# Side-chain changes in a nanobody against a Bradyrhizobium DUF7665 protein

A loop tryptophan, offering both a broad ring to pack against and a hydrogen bond donor, was the most distinctive residue of this site on the DUF7665 domain-containing protein from Bradyrhizobium. All structures and binding effects described here were computed, not measured.

Target sequence: MTPDHAALRADIDSLTFKLGSKRGKWGLEALEFPIAYFTIAAPKREQGPKRFLLRVDCRSYPALAPTSQLWDGRTDTALSVDQRPMGRTGVLVAFTPWNACLYHPIDRIARDHWPNQFEELTWKPGSTVLTLLEIVHGLINNPDYLVSTAPDAAAALRRTLVA

Starting nanobody (VHH): QVQLVESGGGLVQAGDSLRLSCAASGRISKIPLLGWFRQAPGKERERVASIIVKKGETDYADSVKGRFTISRDNAKRTLYLQMNTLKPEDTAVYYCAAFEDPIKSYWGQGTQVTVSS

Predicted starting complex, target first:
């Protein structure tokens, strides 16, 4: 096991991760290092998914920030523009249709869009996958979140993902 | 502060083309993400197209791919939406938006596009 893989495994096995999972906030769906798939709980509503699937590329974890995107487990592809969560500001920005990543300063790829800005929101020494999961969970479970036509993550990939 | 004003909407027939413009005032040059949205009566606002200013990358809703094109003119601080092969289902109020950061977004007041059969 490489050091980056071991560091990610330690954070996933942490008490903090397990408590969040027990509280229904998130879960590990699969880990095929460097790619991790997490479920993220959505608020209970008549329409929309109960959980989102989040694909996270953890290469060189935690020295490099992860890059992540909401995922359609049925097709094994990123969510289409029409499926992404809609919101008023933060949700809208974070899940705006840009095809590579979570559009937020913490994301490895998106960070380049705000040079020398929003340093307090970036991936820093001490950041973990839990930092990312809290951000995504907080976005989706905020009054800013309006609607999504994404599939429920419980309709997982038809092909087997290795846990 | 950024102010956005849409223009170019109107009543057209199916199959027609229309070009929307979004004039920006203020410091739009540092805003990394611009987009067009629309809202039809009785429906939620939906994404139409977006452009990453620094890299020029674009993305489109499936329903408009191949028919609509987002572009911008840096010198004129204007965002465009070229809408070709319009359909009655494209009838909506169209909004341009600018996204400065995870907190700040700016929206125009909208321009009506009505496509009749």
């Amino acid at each position: 096991m490489t050091p980056d893989h071991a560091a990610l495994r330690a954070d996933i096995d942490s008490l903090t991760f397990k408590l969040g999972s027990k509280r229904g906030k998130w879960g590990l769906e699969a880990l095929e290092f460097p790619i991790a798939y997490f479920t993220i709980a959505a608020p209970k509503r008549e329409q929309g998914p109960k959980r989102f699937l989040l694909r996270v590329d953890c290469r060189s974890y935690p020295a490099l920030a992860p890059t992540s995107q909401l995922w359609d487990g049925r097709t094994d592809t990123a969510l289409s523009v029409d499926q992404r969560p809609m919101g008023r500001t933060g949700v809208l920005v974070a899940f705006t249709p840009w095809n590579a990543c979570l559009y937020h300063p913490i994301d490895r790829i998106a960070r380049d869009h705000w040079p020398n800005q929003f340093e307090e929101l970036t991936w820093k020494p001490g950041s973990t996958v839990l930092t990312l999961l809290e951000i995504v969970h907080g976005l989706i479970n905020n009054p800013d979140y309006l609607v999504s036509t994404a599939p429920d993550a419980a309709a997982a990939l038809r092909r087997t993902l290795v846990a | 502060q950024v102010q956005l004003v849409e223009s170019g909407g109107g009543l057209v027939q199916a199959g027609d083309s229309l070009r929307l413009s979004c004039a920006a005032s203020g410091r739009i040059s540092k805003i990394p993400l611009l987009g067009w949205f629309r809202q039809a009566p009785g429906k939620e606002r939906e994404r139409v197209a977006s452009i990453i200013v620094k890299k020029g990358e674009t993305d489109y809703a499936d329903s408009v791919k191949g028919r609509f094109t987002i572009s911008r003119d840096n010198a004129k601080r204007t965002l465009y939406l070229q809408m070709n092969t319009l359909k009655p289902e494209d009838t909506a109020v169209y909004y341009c938006a600018a996204f400065e950061d995870p907190i700040k977004s700016y929206w125009g007041q909208g321009t009506q596009v009505t496509v009749s059969s």

Numbering runs sequentially along each chain and follows no antibody scheme. That tryptophan, target W98, initially met binder I52 and E57 in CDR2. Each mutant was compared with the parent sequence, meaning the best design up to that point.

## I52L and D101S

Binder I52 lay against target W98, Y103 and H113, and D101 in CDR3 against target F118. Modelled in complex with the target, the double mutant seemed a stronger binder and became the parent sequence. L52 and S101 kept the same partners, so the contacts did not explain the gain.

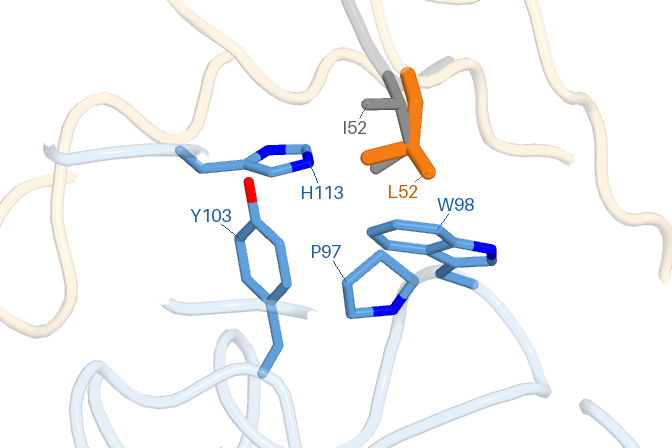
I52L beside target W98, Y103 and H113, with the old side chain gray, the new one orange and target residues blue. Only one of the repeated predictions is pictured each time, with dashes for its possible hydrogen bonds; only those that persist from model to model count as bonds in the text.

## D59S and P102A

D59 in CDR2 touched target V81 and formed a salt bridge with R84, while P102 in CDR3 rested on target P105, W114 and F118. The mutant was predicted to engage far less tightly than the parent sequence. It could not be placed reliably, perhaps because a charge pair and nonpolar packing were both disrupted.

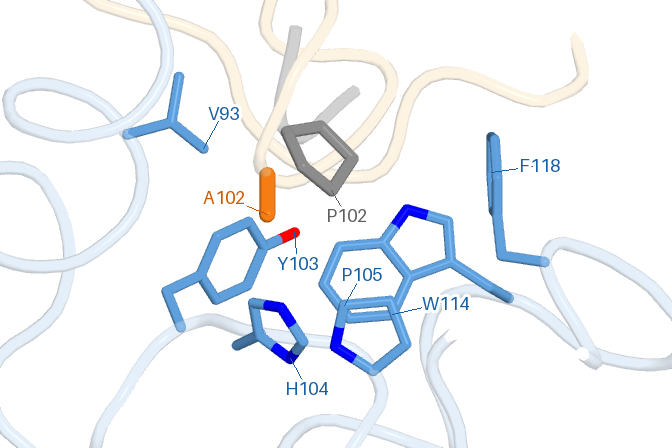
P102A near target P105, W114 and F118.

## P102S

This change replaced only the proline that met target P105, W114 and F118. In silico, affinity declined sharply, and no dependable binding geometry emerged. A small polar serine probably could not cover this hydrophobic patch.

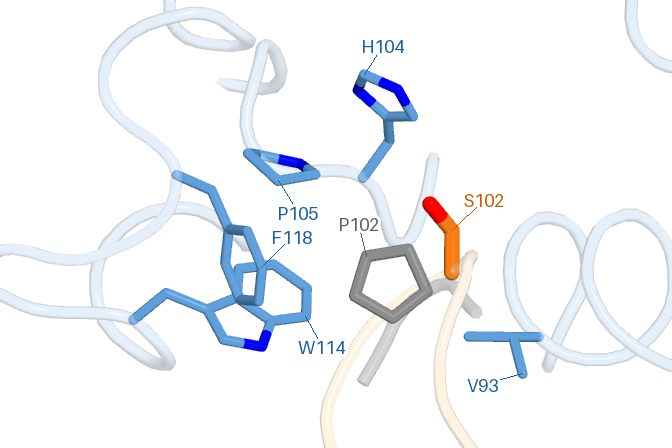
P102S with target P105, W114 and F118.

## S101L

Binder S101 sat against target F118. With leucine there, the expected binding was much weaker than the parent sequence's. The complex was left uncertain, though a bulky side chain may have crowded the nearby aromatic rings.

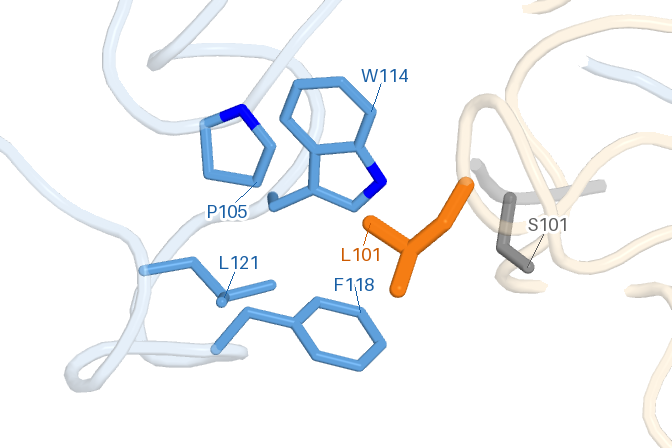
S101L beside target W114 and F118.

## P32A and L52V

P32 in CDR1 grazed target Y103, H113 and W114, and binder L52 contacted target W98, Y103 and H113. For this mutant, binding was expected to be far weaker. No convincing complex formed in the model. Both changes removed nonpolar surface, a plausible cause, but their effects could not be separated.

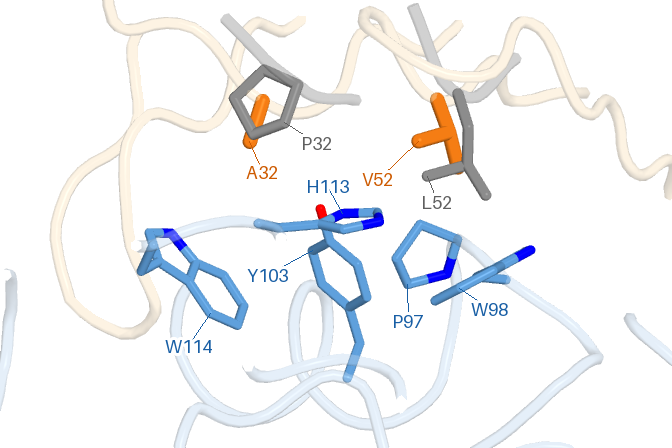
L52V and P32A among target W98, Y103, H113 and W114.

## D59Y

Tyrosine replaced the aspartate that touched target V81 and paired with R84. The modelled mutant appeared to be a weaker binder. Y59 reached target P97 and W98 and hydrogen bonded to the N99 backbone. These gains apparently did not repay losing the salt bridge, binder L33's contact with target P97, and binder R47's hold on target T96.

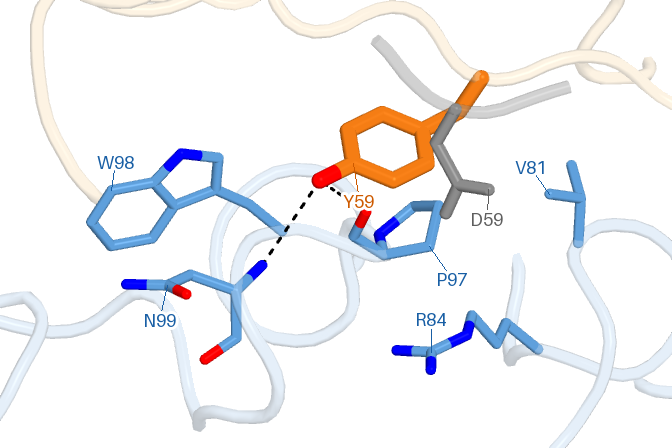
D59Y with target R84, P97, W98 and N99.

## L33M and S101P

L33 in CDR1 leaned on target P97 and Y103, and binder S101 on target F118. The binder bearing both changes was predicted to hold less tightly than the parent sequence. M33 added target W98, and P101 switched to target W114. Binder P102, however, lost target P105 and W114, and binder R47 its hydrogen bond to target T96. Consecutive prolines may have bent CDR3 unfavorably.

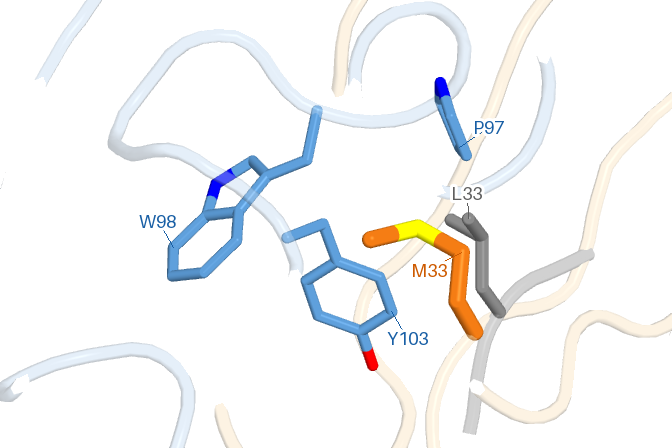
L33M against target P97, W98 and Y103.

## P102M and K104H

Binder P102 covered target P105, W114 and F118, whereas K104 in CDR3 only brushed target T89. Computed affinity was on par with the parent sequence, which was kept. M102 contacted target H104, P105, F118 and L121 and made a backbone-to-backbone hydrogen bond with G90; the new histidine still only brushed T89. A larger nonpolar side chain thus seemed able to stand in for proline.

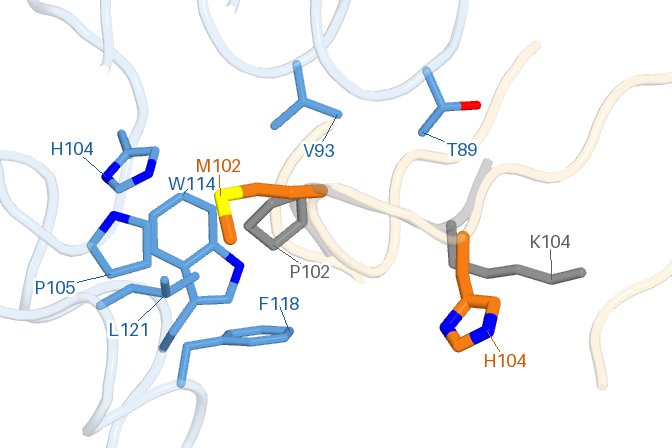
P102M and K104H near target T89, P105, F118 and L121.

## D59S

This time the aspartate beside target V81 and R84 became serine with no accompanying change. The prediction was for weaker binding than the parent sequence's. S59 merely skimmed V81, binder R47 lost its hydrogen bond to target T96, and binder P102 left target F118. As with tyrosine, the missing salt bridge was the likely cost.

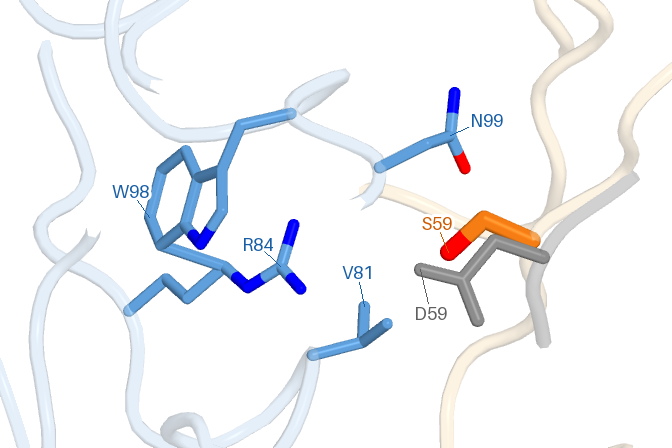
D59S beside target V81 and R84.

## L33A and S101G

Binder L33 met target P97 and Y103, and binder S101 met target F118. Binding was expected to be stronger for this mutant, which became the parent sequence. A33 kept both partners, while G101 lightly touched target V93, W114 and F118. Binder F99 gained target P97, and binder P102 traded target W114 for L121. Trimming may have let these neighbors settle closer, though neither change was tested alone.

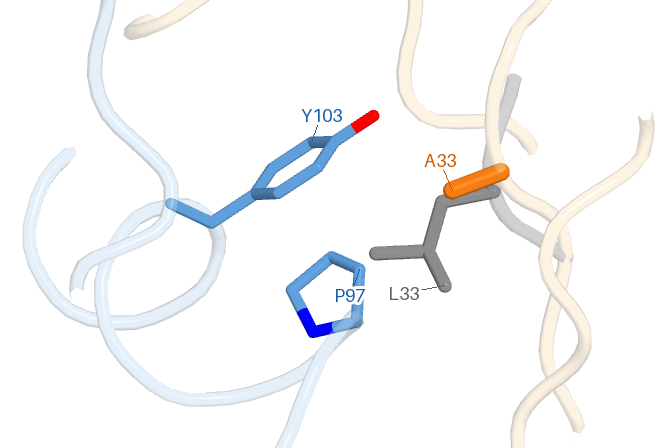
L33A facing target P97 and Y103.

## A33S and P102G

Binder A33 contacted target P97 and Y103, and binder P102 now lay on target P105, F118 and L121. When modelled, the mutant looked a far weaker binder, with no trustworthy placement. Glycine probably left the hydrophobic patch uncovered, although the polar serine may have contributed.

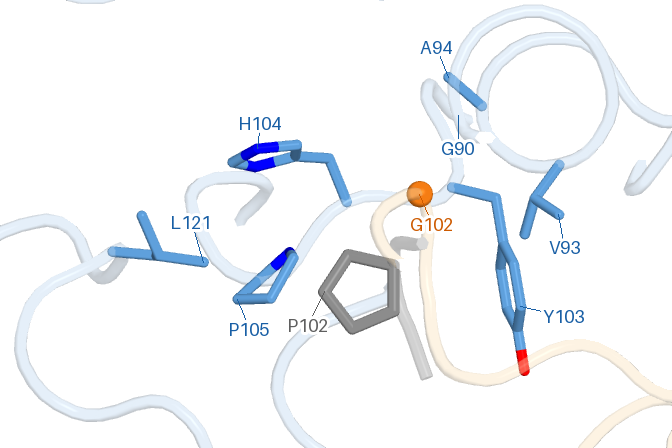
P102G near target H104, P105 and L121.

## P32L

Binder P32 rested against target H113. With leucine there, the nanobody was predicted to engage less tightly than the parent sequence. L32 moved onto target W114, and binder E100 lost its backbone hydrogen bond to that tryptophan, suggesting that the longer side chain intruded.

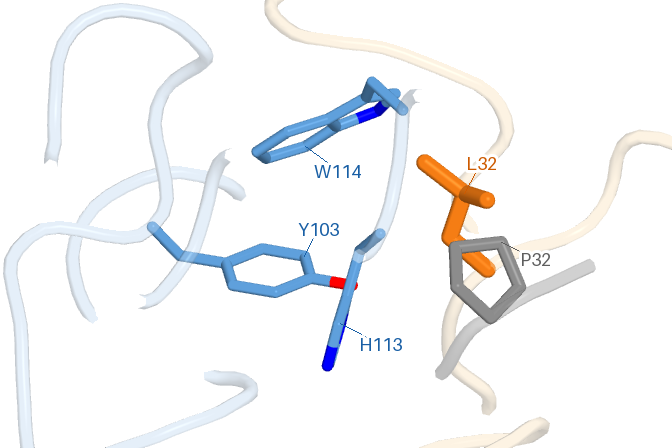
P32L with target Y103, H113 and W114.

## P32N

The same proline, next to target H113, became asparagine. In silico, affinity declined. N32 contacted target Y103 and hydrogen bonded to W114, and binder S105 bonded to the target R88 backbone. However, the backbone hydrogen bonds from binder E100 to target W114 and binder D62 to target D82 disappeared. Engaging W114 from position 32 again seemed to come at E100's expense.

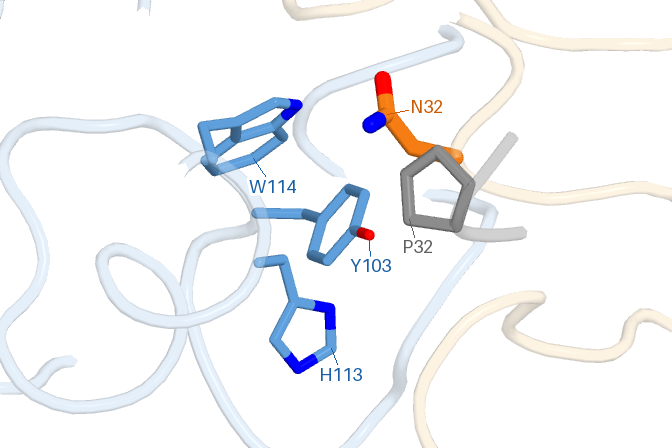
P32N with target Y103, H113 and W114.

## S105V

S105 in CDR3 had no lasting contact with the target. The valine mutant was predicted to show much stronger binding and became the parent sequence. V105 packed against target L92, probably extending the hydrophobic cluster that binder F37, F99 and W107 formed around that leucine.

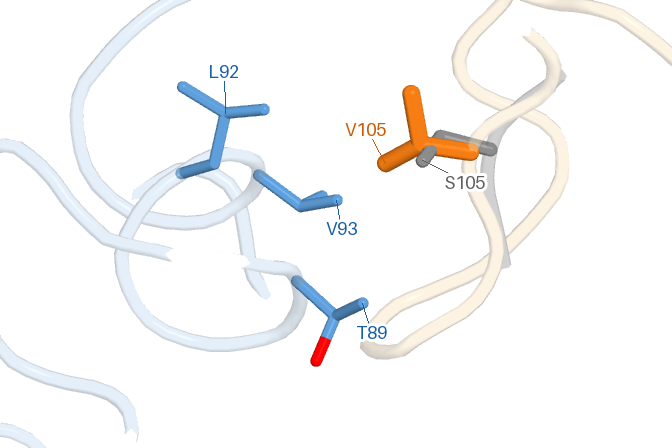
S105V beside target T89, L92 and V93.

## E57S and I103L

Binder E57 lay against target W98 and hydrogen bonded to it, while I103 in CDR3 grazed target T89 and G90. Expected binding was on par with the parent sequence, which stayed. S57 made no persistent contact, and L103 remained peripheral. The bond to W98 therefore looked dispensable, at least in this pairing.

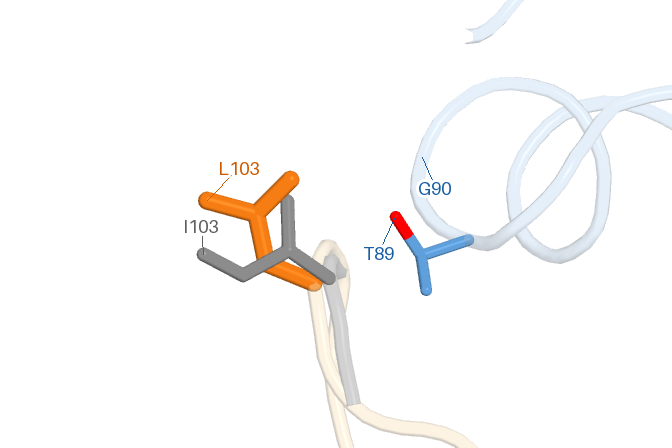
I103L near target T89 and G90.

## G101S and P102E

Binder G101 skimmed target V93, W114 and F118, and binder P102 sat on target P105, F118 and L121. In the modelled complex, the mutant seemed a weaker binder. S101 touched F118, while E102 reached target H104 and L121 but lost P105 and F118. Glutamate's methylenes may have supplied some packing, with its charge poorly suited to the patch.

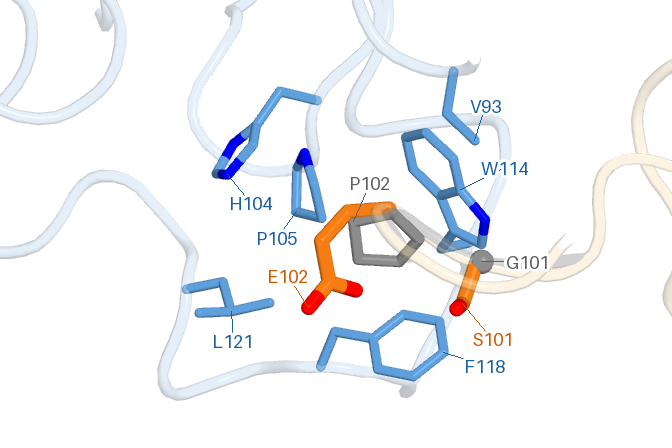
P102E and G101S among target H104, P105, F118 and L121.

## P32N and F99N

Binder P32 touched target Y103 and H113, and F99 in CDR3 spanned target L92, V93, T96 and P97. The mutant was predicted to bind far less tightly than the parent sequence. N99 retained only V93, and N32 hydrogen bonded to target W114. Binder E57 lost target W98, and binder E100 its backbone bond to W114. The drop exceeded that of P32N alone in an earlier parent sequence, suggesting that the phenyl ring mattered.

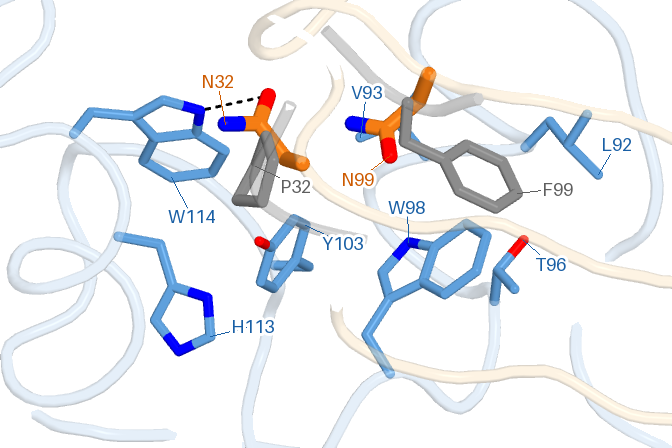
F99N and P32N with target L92, V93, T96 and W114.

## The resulting design and what the target wants

The best design carried L33A, I52L, D101G and S105V. It had a confidently modelled interface and was predicted to bind far better than the starting nanobody.

Final sequence: QVQLVESGGGLVQAGDSLRLSCAASGRISKIPALGWFRQAPGKERERVASILVKKGETDYADSVKGRFTISRDNAKRTLYLQMNTLKPEDTAVYYCAAFEGPIKVYWGQGTQVTVSS

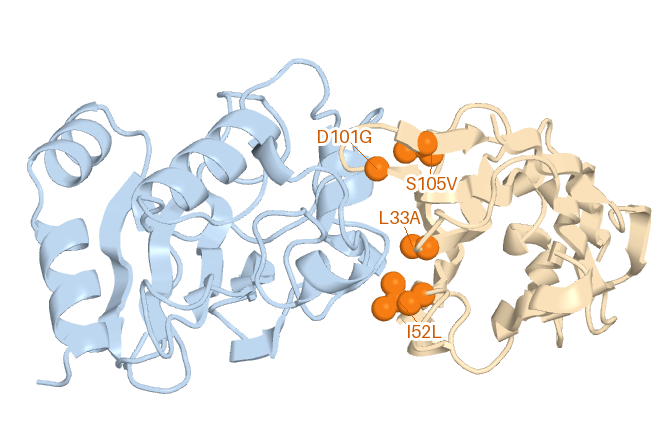
The whole final complex, with the target pale blue, the binder pale orange and side chains that differ from the start as orange spheres.

The predictions favored nonpolar coverage of two target patches. Target L92 was enclosed by the binder's aromatic F99, its V105 and framework F37 and W107. Target P105, F118 and L121 suited proline at binder position 102, with methionine a possible substitute. Among polar contacts, the models favored binder D59 opposite target R84, while framework R47, never varied, hydrogen bonded to the nearby target backbone and T96.

Around the target's aromatic residues, the preferred combination was proline at binder position 32, leucine at 52 and small residues at 33 and 101. The predictions argued against leucine at 101, tiny or charged residues at 102, removing the charge at 59 or the ring at 99, and replacements at 32 that disturbed binder E100's backbone bond to target W114.